# Side-chain changes in a minibinder against a bacterial aldo/keto reductase

The target is a bacterial aldo/keto reductase, possibly a single domain of the protein. Its site combines an accessible strand edge with largely nonpolar patches on the surrounding helices and strands.

Target sequence: RRANAILGEAGFAVSAVQNHYSLLYRSSEYAGILDYCRNNNMTFFAYMVLEQGALSGRYNTTRPMPVGSDRAVKYNPVLPQLEELTKAMAEMGKEKNASVAQVAIAWAISKGAVPLIGATKVQHVLDAAKASTFMLDNDEIKRLESLADDAGIDTRGSWEASMELIS

Starting binder, 83 residues: MSEEERKKREEATEKFFEEHVELIEKGKYDVDDPKDYAKLIAELFKKYGPNLKNPVIVMFGGIDPGSIDAFFREFFRLLRESS

A model of the two together, with the target as the first chain:
């Protein structure tokens, strides 16, 4: 109870969940965890919101992630499938004076999550600050989610894929 | 929400990020250490948390599950102890 009052004063709920959550990986949403947190005054912290840069707007088929990294192996093959999604995010960003990455962060905020954004530079803090100044409306959210679904990218781990085959 | 209340939340959010940058630049906290970074974020949340509307946590040093766990253990410990 005392912990509840302290956390409430700091602007966070009593309990929290921290899970992978992005436009390309919405498992917690489909499992009802996001709604559960909302209905039970729990904070949902989302990590991997930018999918290691794949949703940053920095990379595409003509400017892929630098070769030699684990993320390049994972994401470069699927950059063609992301083009319609990141294009729509860029268009929305122009209307809001925001980058693709900032639109991705704002999407997570609009879904009721608190994004955890990895950073190596102070500029990333400034980018996050801009993303916190706006939200996406329901039509914008639905459009991005539809385009993400249409991309057909399987970001699940091998364990999750194995469980589906066993069922 | 009234326009005055919305403006108050926007101002608190703006100051939250401005002071975040200032604390990094001062070098008071080792932002690459999840536990020390939790101290930075806890300081900001004690000042602005009640009025934040769209919080975003920026984590230096990685967002792997271990670093996230270490951050949140220390963050909530600090909030429980400091009030």
């Amino acid at each position: 109870r005392r912990a509840n009052a302290i956390l409430g004063e700091a602007g966070f709920a009593v309990s929290a969940v921290q899970n992978h959550y992005s436009l390309l990986y919405r498992s917690s949403e489909y499992a009802g965890i996001l709604d559960y947190c909302r209905n039970n005054n729990m904070t949902f912290f989302a990590y991997m919101v930018l999918e290691q840069g794949a949703l940053s707007g920095r990379y595409n088929t003509t400017r892929p992630m630098p070769v030699g990294s684990d993320r390049a192996v994972k994401y470069n093959p699927v950059l063609p499938q992301l083009e319609e999604l990141t294009k729509a995010m860029a268009e929305m960003g122009k209307e809001k004076n925001a980058s693709v990455a900032q639109v991705a962060i704002a999407w997570a905020i609009s879904k009721g999550a608190v994004p955890l954004i990895g950073a190596t530079k102070v500029q990333h803090v400034l980018d996050a600050a801009k993303a916190s100044t706006f939200m996406l409306d329901n039509d914008e959210i639905k459009r991005l989610e539809s385009l993400a679904d249409d991309a057909g990218i399987d970001t699940r781990g091998s364990w999750e894929a194995s469980m589906e085959l066993i069922s | 929400m009234s326009e005055e209340e919305r403006k108050k939340r926007e101002e608190a959010t703006e100051k939250f990020f401005e002071e975040h940058v200032e604390l990094i630049e001062k070098g008071k906290y080792d932002v690459d250490d999840p536990k020390d970074y939790a101290k930075l974020i806890a300081e900001l949340f004690k000042k602005y948390g009640p009025n934040l509307k769209n919080p975003v946590i920026v984590m230096f040093g990685g967002i792997d599950p271990g670093s996230i766990d270490a951050f949140f253990r220390e963050f909530f410990r600090l909030l429980r102890e400091s009030s």

All structures here are modelled, so every binding effect is a prediction rather than a measurement. Each round changes the incumbent, the best binder so far, and is judged against it.

## Round 1: glutamine in place of Asn54

Applied to this binder, glutamine in place of Asn54 is predicted to be detrimental to binding. The loop asparagine rests against target Ile109 and Ser132 and hydrogen-bonds to the Ser132 backbone. The variant cannot be placed reliably, so a need for the shorter amide is only an inference.

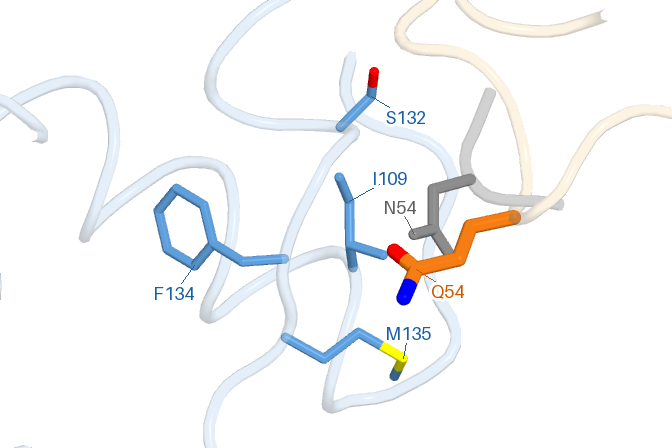
Glutamine (orange) in place of Asn54 (gray), overlaid on the earlier pose, with target Ile109 and Ser132 (blue). In every panel, a dashed line is a polar contact in that particular model; the text goes by what most predictions agree on, which may be fewer bonds.

## Round 2: leucine in place of Lys53

Carrying leucine in place of Lys53, the binder improves in predicted binding and becomes the incumbent. The loop lysine has no persistent target contact, and leucine only grazes target Ser132, while binder Ile24 loses target Val122. These contacts do not explain the gain.

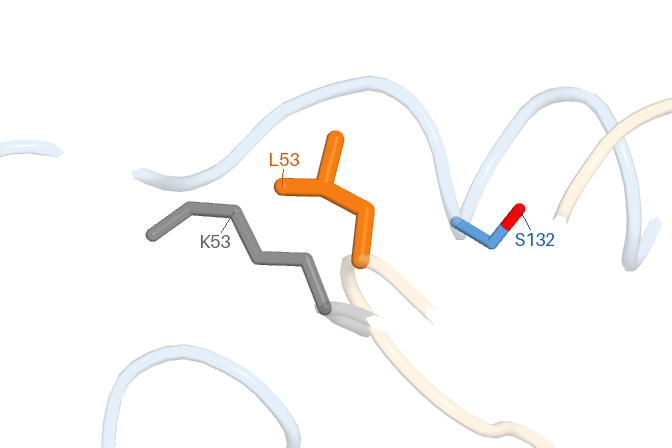
Leucine in place of Lys53, beside target Ser132.

## Round 3: leucine in place of His20

Leucine in place of His20 is expected to make the binder bind better, and is carried forward. Both side chains reach from the first helix to target Val125, and leucine plausibly suits that nonpolar partner better than a polar imidazole does. Elsewhere, binder Ser83 gains target Ile6 and binder Met59 loses target Leu116.

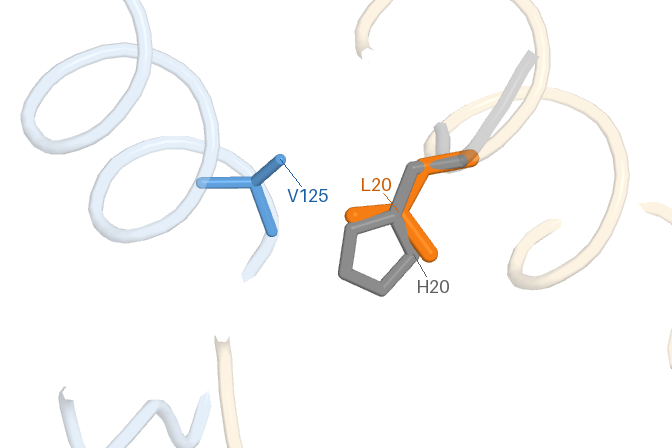
Leucine in place of His20, beside target Val125.

## Round 4: tyrosine in place of Phe45, aspartate in place of Phe60

With tyrosine in place of binder Phe45 and aspartate in place of Phe60, the variant is predicted to fall far behind the incumbent. Binder Phe45, in the second helix, meets target Phe12, while the strand residue Phe60 covers target Ala119, Thr120, Lys121 and Val125. No reliable pose emerges for the variant. Added polarity at these contacts may be costly, but neither change is isolated.

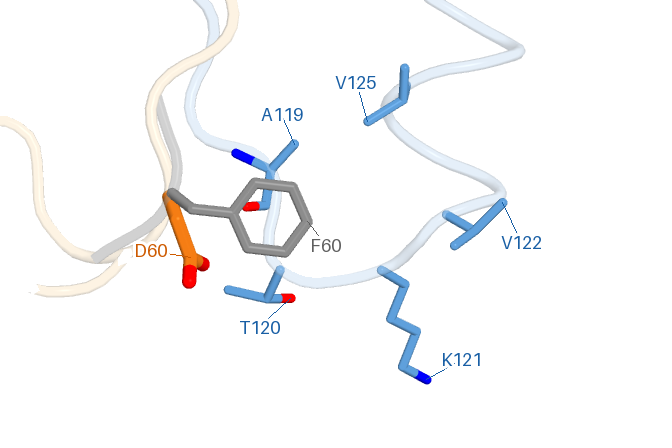
Aspartate in place of Phe60, with target Ala119, Thr120, Lys121 and Val125.

## Round 5: serine in place of Asp69, leucine in place of Phe72

Modelled binding improves with serine in place of Asp69 and leucine in place of Phe72, and both third-helix changes are kept. Asp69 has no steady partner, whereas serine hydrogen-bonds to target Glu164, which also gains a salt bridge with binder Arg73. Leucine retains the ring's contacts with target Gln18, Phe45 and Leu116 and adds Ile166. Relief of charge repulsion and a better nonpolar fit are both plausible, but their contributions cannot be separated.

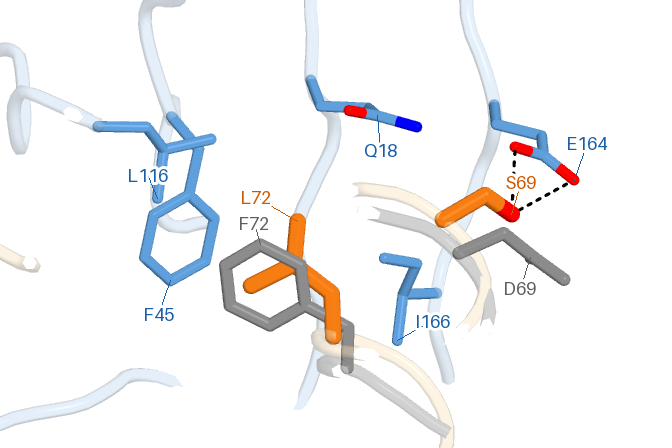
Serine in place of Asp69 and leucine in place of Phe72, with target Gln18, Phe45, Leu116, Glu164 and Ile166.

## Round 6: lysine in place of Leu72

If lysine is introduced in place of Leu72, the predicted verdict is impaired binding. Lysine hydrogen-bonds to target Gln18 and the Ala16 backbone but gives up Leu116 and Ile166, and both links to target Glu164 disappear. The new bonds apparently do not repay placing a charge among nonpolar residues.

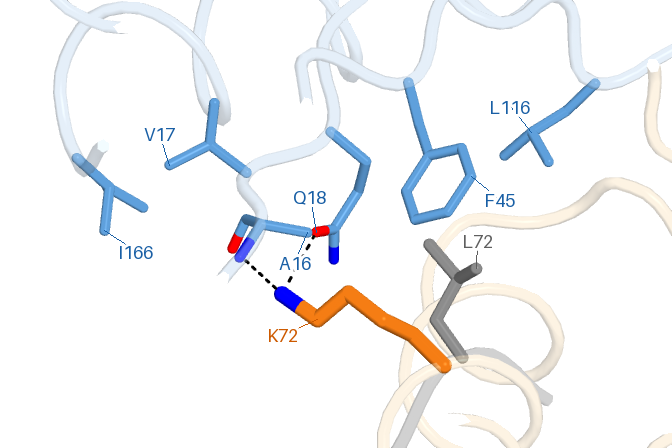
Lysine in place of Leu72, with target Ala16, Gln18, Phe45 and Leu116.

## Round 7: leucine in place of Phe17

Leucine in place of Phe17 is predicted to be strongly detrimental. This first-helix ring spans target Ala128 and Ala129, whereas leucine reaches only Ala129, and binder Val21 loses target Val125. The small alanines probably leave a surface that a broad ring covers better.

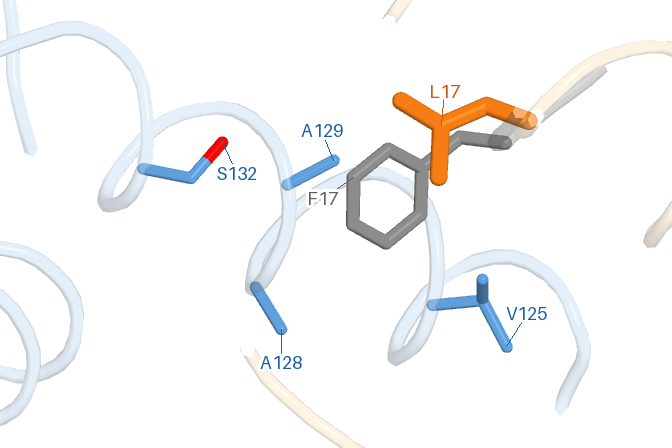
Leucine in place of Phe17, with target Val125, Ala128 and Ala129.

## Round 8: glycine in place of Pro65

Carrying glycine in place of Pro65, the binder is essentially unchanged in computed binding, and the incumbent stays. The third-helix proline lies against target Tyr47 and Ala161, while glycine merely brushes target Gln18. The proline's contacts thus appear dispensable.

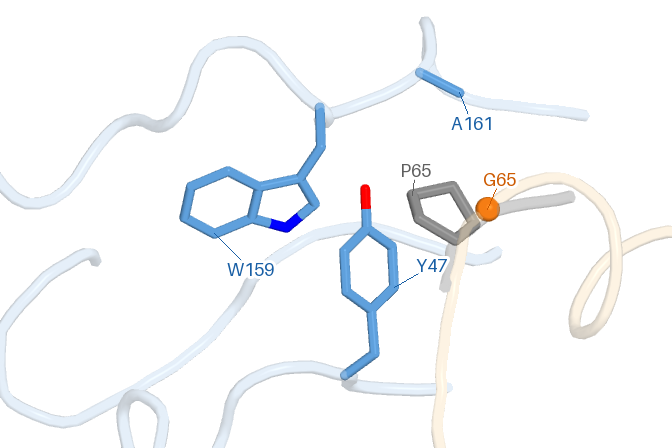
Glycine in place of Pro65, with target Tyr47, Trp159 and Ala161.

## Round 9: tyrosine in place of Phe76, lysine in place of Arg80

Tyrosine in place of Phe76 and lysine in place of Arg80 are expected to leave binding about the same, and are not adopted. Both lie in the third helix. Tyrosine keeps target Leu7, Ser15, Ala16, Phe45 and Ile166, adding Val14 and a hydrogen bond to the Ala13 backbone. Lysine preserves arginine's hydrogen bonds to the target backbone at Val14 and Ser167. The largely conserved chemistry may account for the tie.

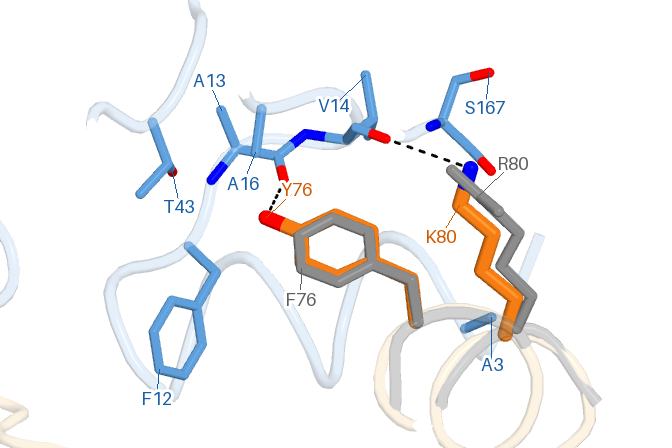
Tyrosine in place of Phe76 and lysine in place of Arg80, with target Ala13, Val14, Ala16 and Ser167.

## Round 10: phenylalanine in place of Ile57

If phenylalanine goes in place of Ile57, the incumbent is predicted to remain the better binder. Both strand residues form backbone hydrogen bonds with target Pro115 and Ile117 and touch Leu116. The ring adds target Phe12 and Phae45, so the contacts alone do not explain the decline. A compact, beta-branched side chain may support the paired strand better.

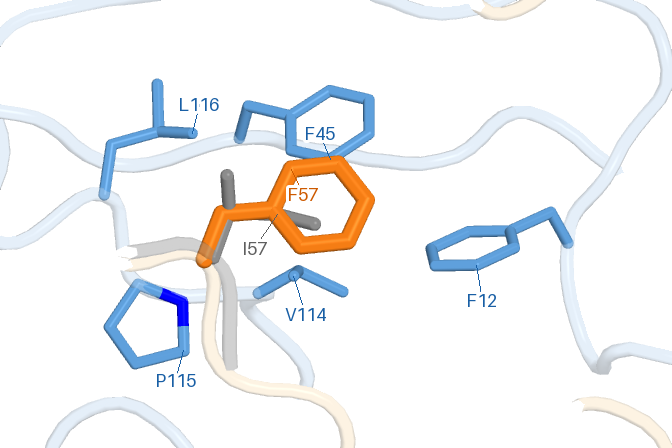
Phenylalanine in place of Ile57, with target Phe12, Phe45 and Leu116.

## Round 11: serine in place of Val56

Predicted binding with serine in place of Val56 is greatly impaired. Just before the binder's strand, valine nestles against target Ile109, Pro115 and Ser132, while serine only skims target Val114 and Pro115. Binder Arg6 also loses its hydrogen bond to the target Thr133 backbone. A small polar group likely leaves this hydrophobic patch underfilled.

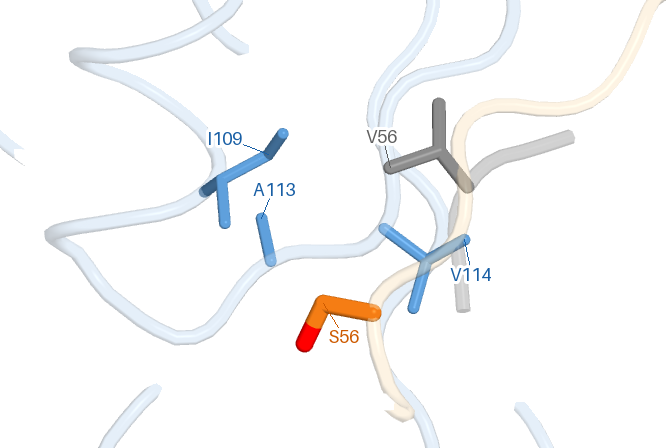
Serine in place of Val56, with the old binder overlaid on the new pose, near target Ile109, Ala113 and Val114.

## Round 12: tyrosine in place of Phe17, glutamate in place of Gly61

With tyrosine in place of Phe17 and glutamate in place of Gly61, the computed verdict is impairment. Tyrosine keeps target Ala128 and Ala129 and adds Val125, but binder Arg6 and Leu53 lose target Thr133. Loop position 61 has no lasting target contact in either form. The cost could come from the hydroxyl, the new charge or the loss of glycine's backbone freedom.

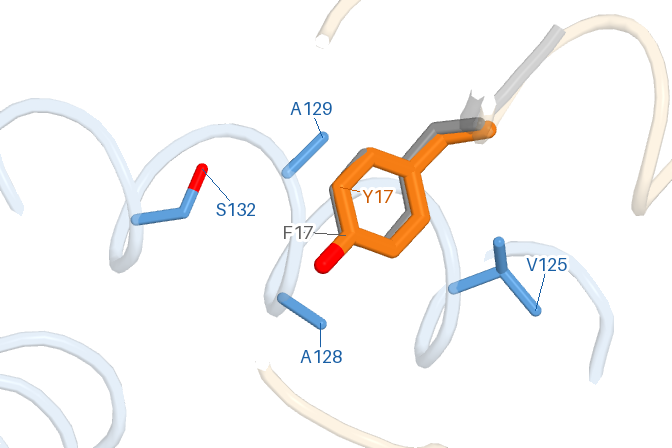
Tyrosine in place of Phe17, with target Val125, Ala128 and Ala129.

## Round 13: methionine in place of Phe76

Methionine in place of Phe76 is predicted to be roughly neutral, and phenylalanine stays. Methionine holds target Leu7, Phe45 and Ile166 while releasing Ser15 and Ala16. Covering the larger hydrophobic partners seems sufficient, with or without a ring.

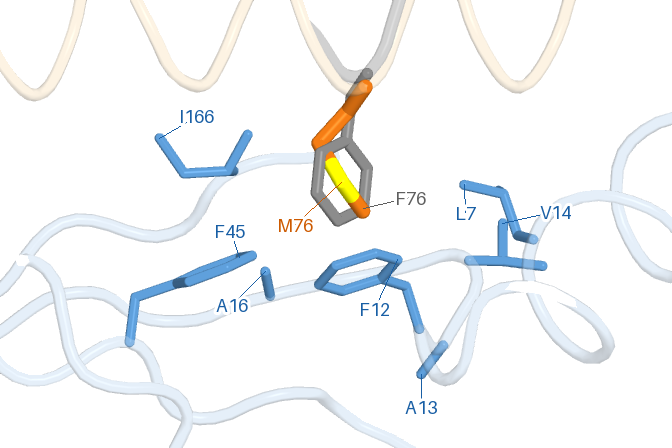
Methionine in place of Phe76, with target Leu7, Phe45 and Ile166.

## Round 14: tyrosines in place of Val58 and Phe60

Carrying tyrosines in place of Val58 and Phe60, the binder is severely impaired in modelled binding. The strand's Val58 lightly touches target Ile117, Ala119, Val125 and Ala128, all of which tyrosine engages more fully. Tyr58 also hydrogen-bonds to the target backbone at His124 and Ala128, and Tyr60 at Lys121 and Val122. These added contacts do not account for the loss. Crowding or hydroxyl burial at either position might.

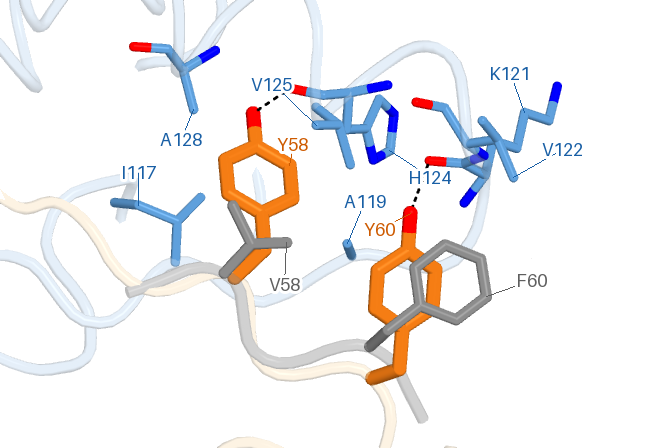
Tyrosines in place of Val58 and Phe60, with target Lys121, Val122, His124, Val125 and Ala128.

## Round 15: tyrosines in place of Ile57 and Leu79

Tyrosines in place of Ile57 and Leu79 are expected to make the binder bind far worse. Tyr57 maintains the strand pairing and adds target Phe45 and Val114. In the third helix, Tyr79 loses leucine's contacts with target Leu7 and Phe12, and binder Phe45 also parts from Phe12. As in round 10, a ring at position 57 may fit poorly, though its share of this loss is unknown.

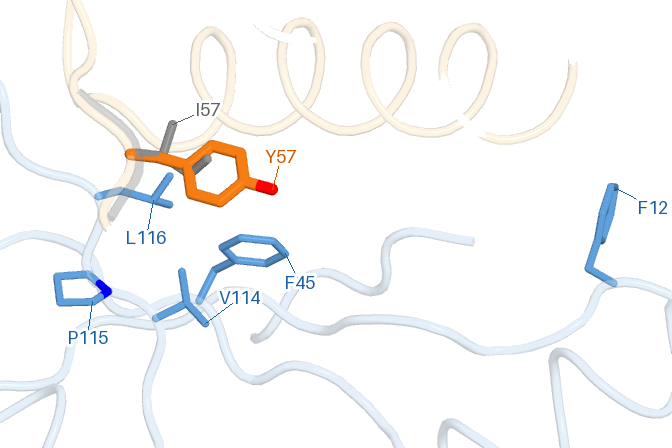
Tyrosine in place of Ile57, with target Phe12, Phe45, Val114 and Leu116.

## The resulting design

The best design emerges in round 5 and carries leucines in place of His20, Lys53 and Phe72, with serine in place of Asp69. It is predicted to bind far better than the starting binder, and its interface is modelled with confidence.

Final sequence: MSEEERKKREEATEKFFEELVELIEKGKYDVDDPKDYAKLIAELFKKYGPNLLNPVIVMFGGIDPGSISAFLREFFRLLRESS

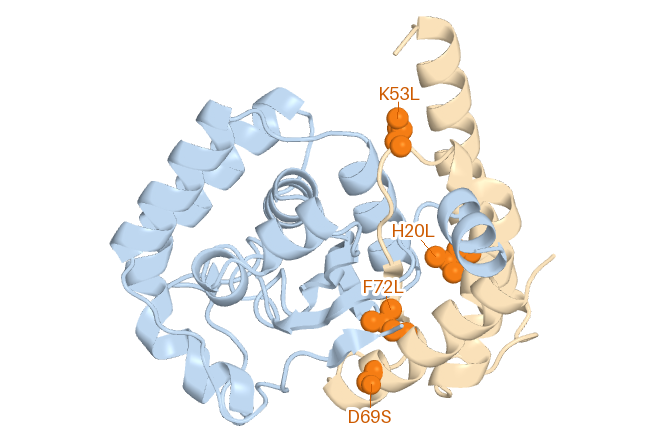
The final complex, with the target pale blue, the binder pale orange and side chains that differ from the start as orange spheres.

## What this target wants from a binder

The predictions favor a binder strand that pairs through Ile57 and Met59 with the target backbone at Pro115, Ile117 and Ala119, surrounded by well-fitted nonpolar side chains. In and near that strand, they prefer the short amide of Asn54, hydrophobic Val56 and compact Ile57. Val58 and Phe60 also seem worth keeping, although they are tested only in paired changes.

Along the target helix bearing Val125 to Ala129, the favored binder residues are aromatic Phe17 and aliphatic Leu20. Binder Leu53 helps for unclear reasons. In the third helix, the favored pair is nonpolar Leu72 with uncharged Ser69, which joins Arg73 in engaging target Glu164. Binder position 76 accepts several large side chains, and position 65 tolerates glycine.

The predictions disfavor lysine at binder position 72, a small polar residue at 56, leucine at 17 and added aromatic bulk along the strand, even where the new side chain brings extra contacts or hydrogen bonds.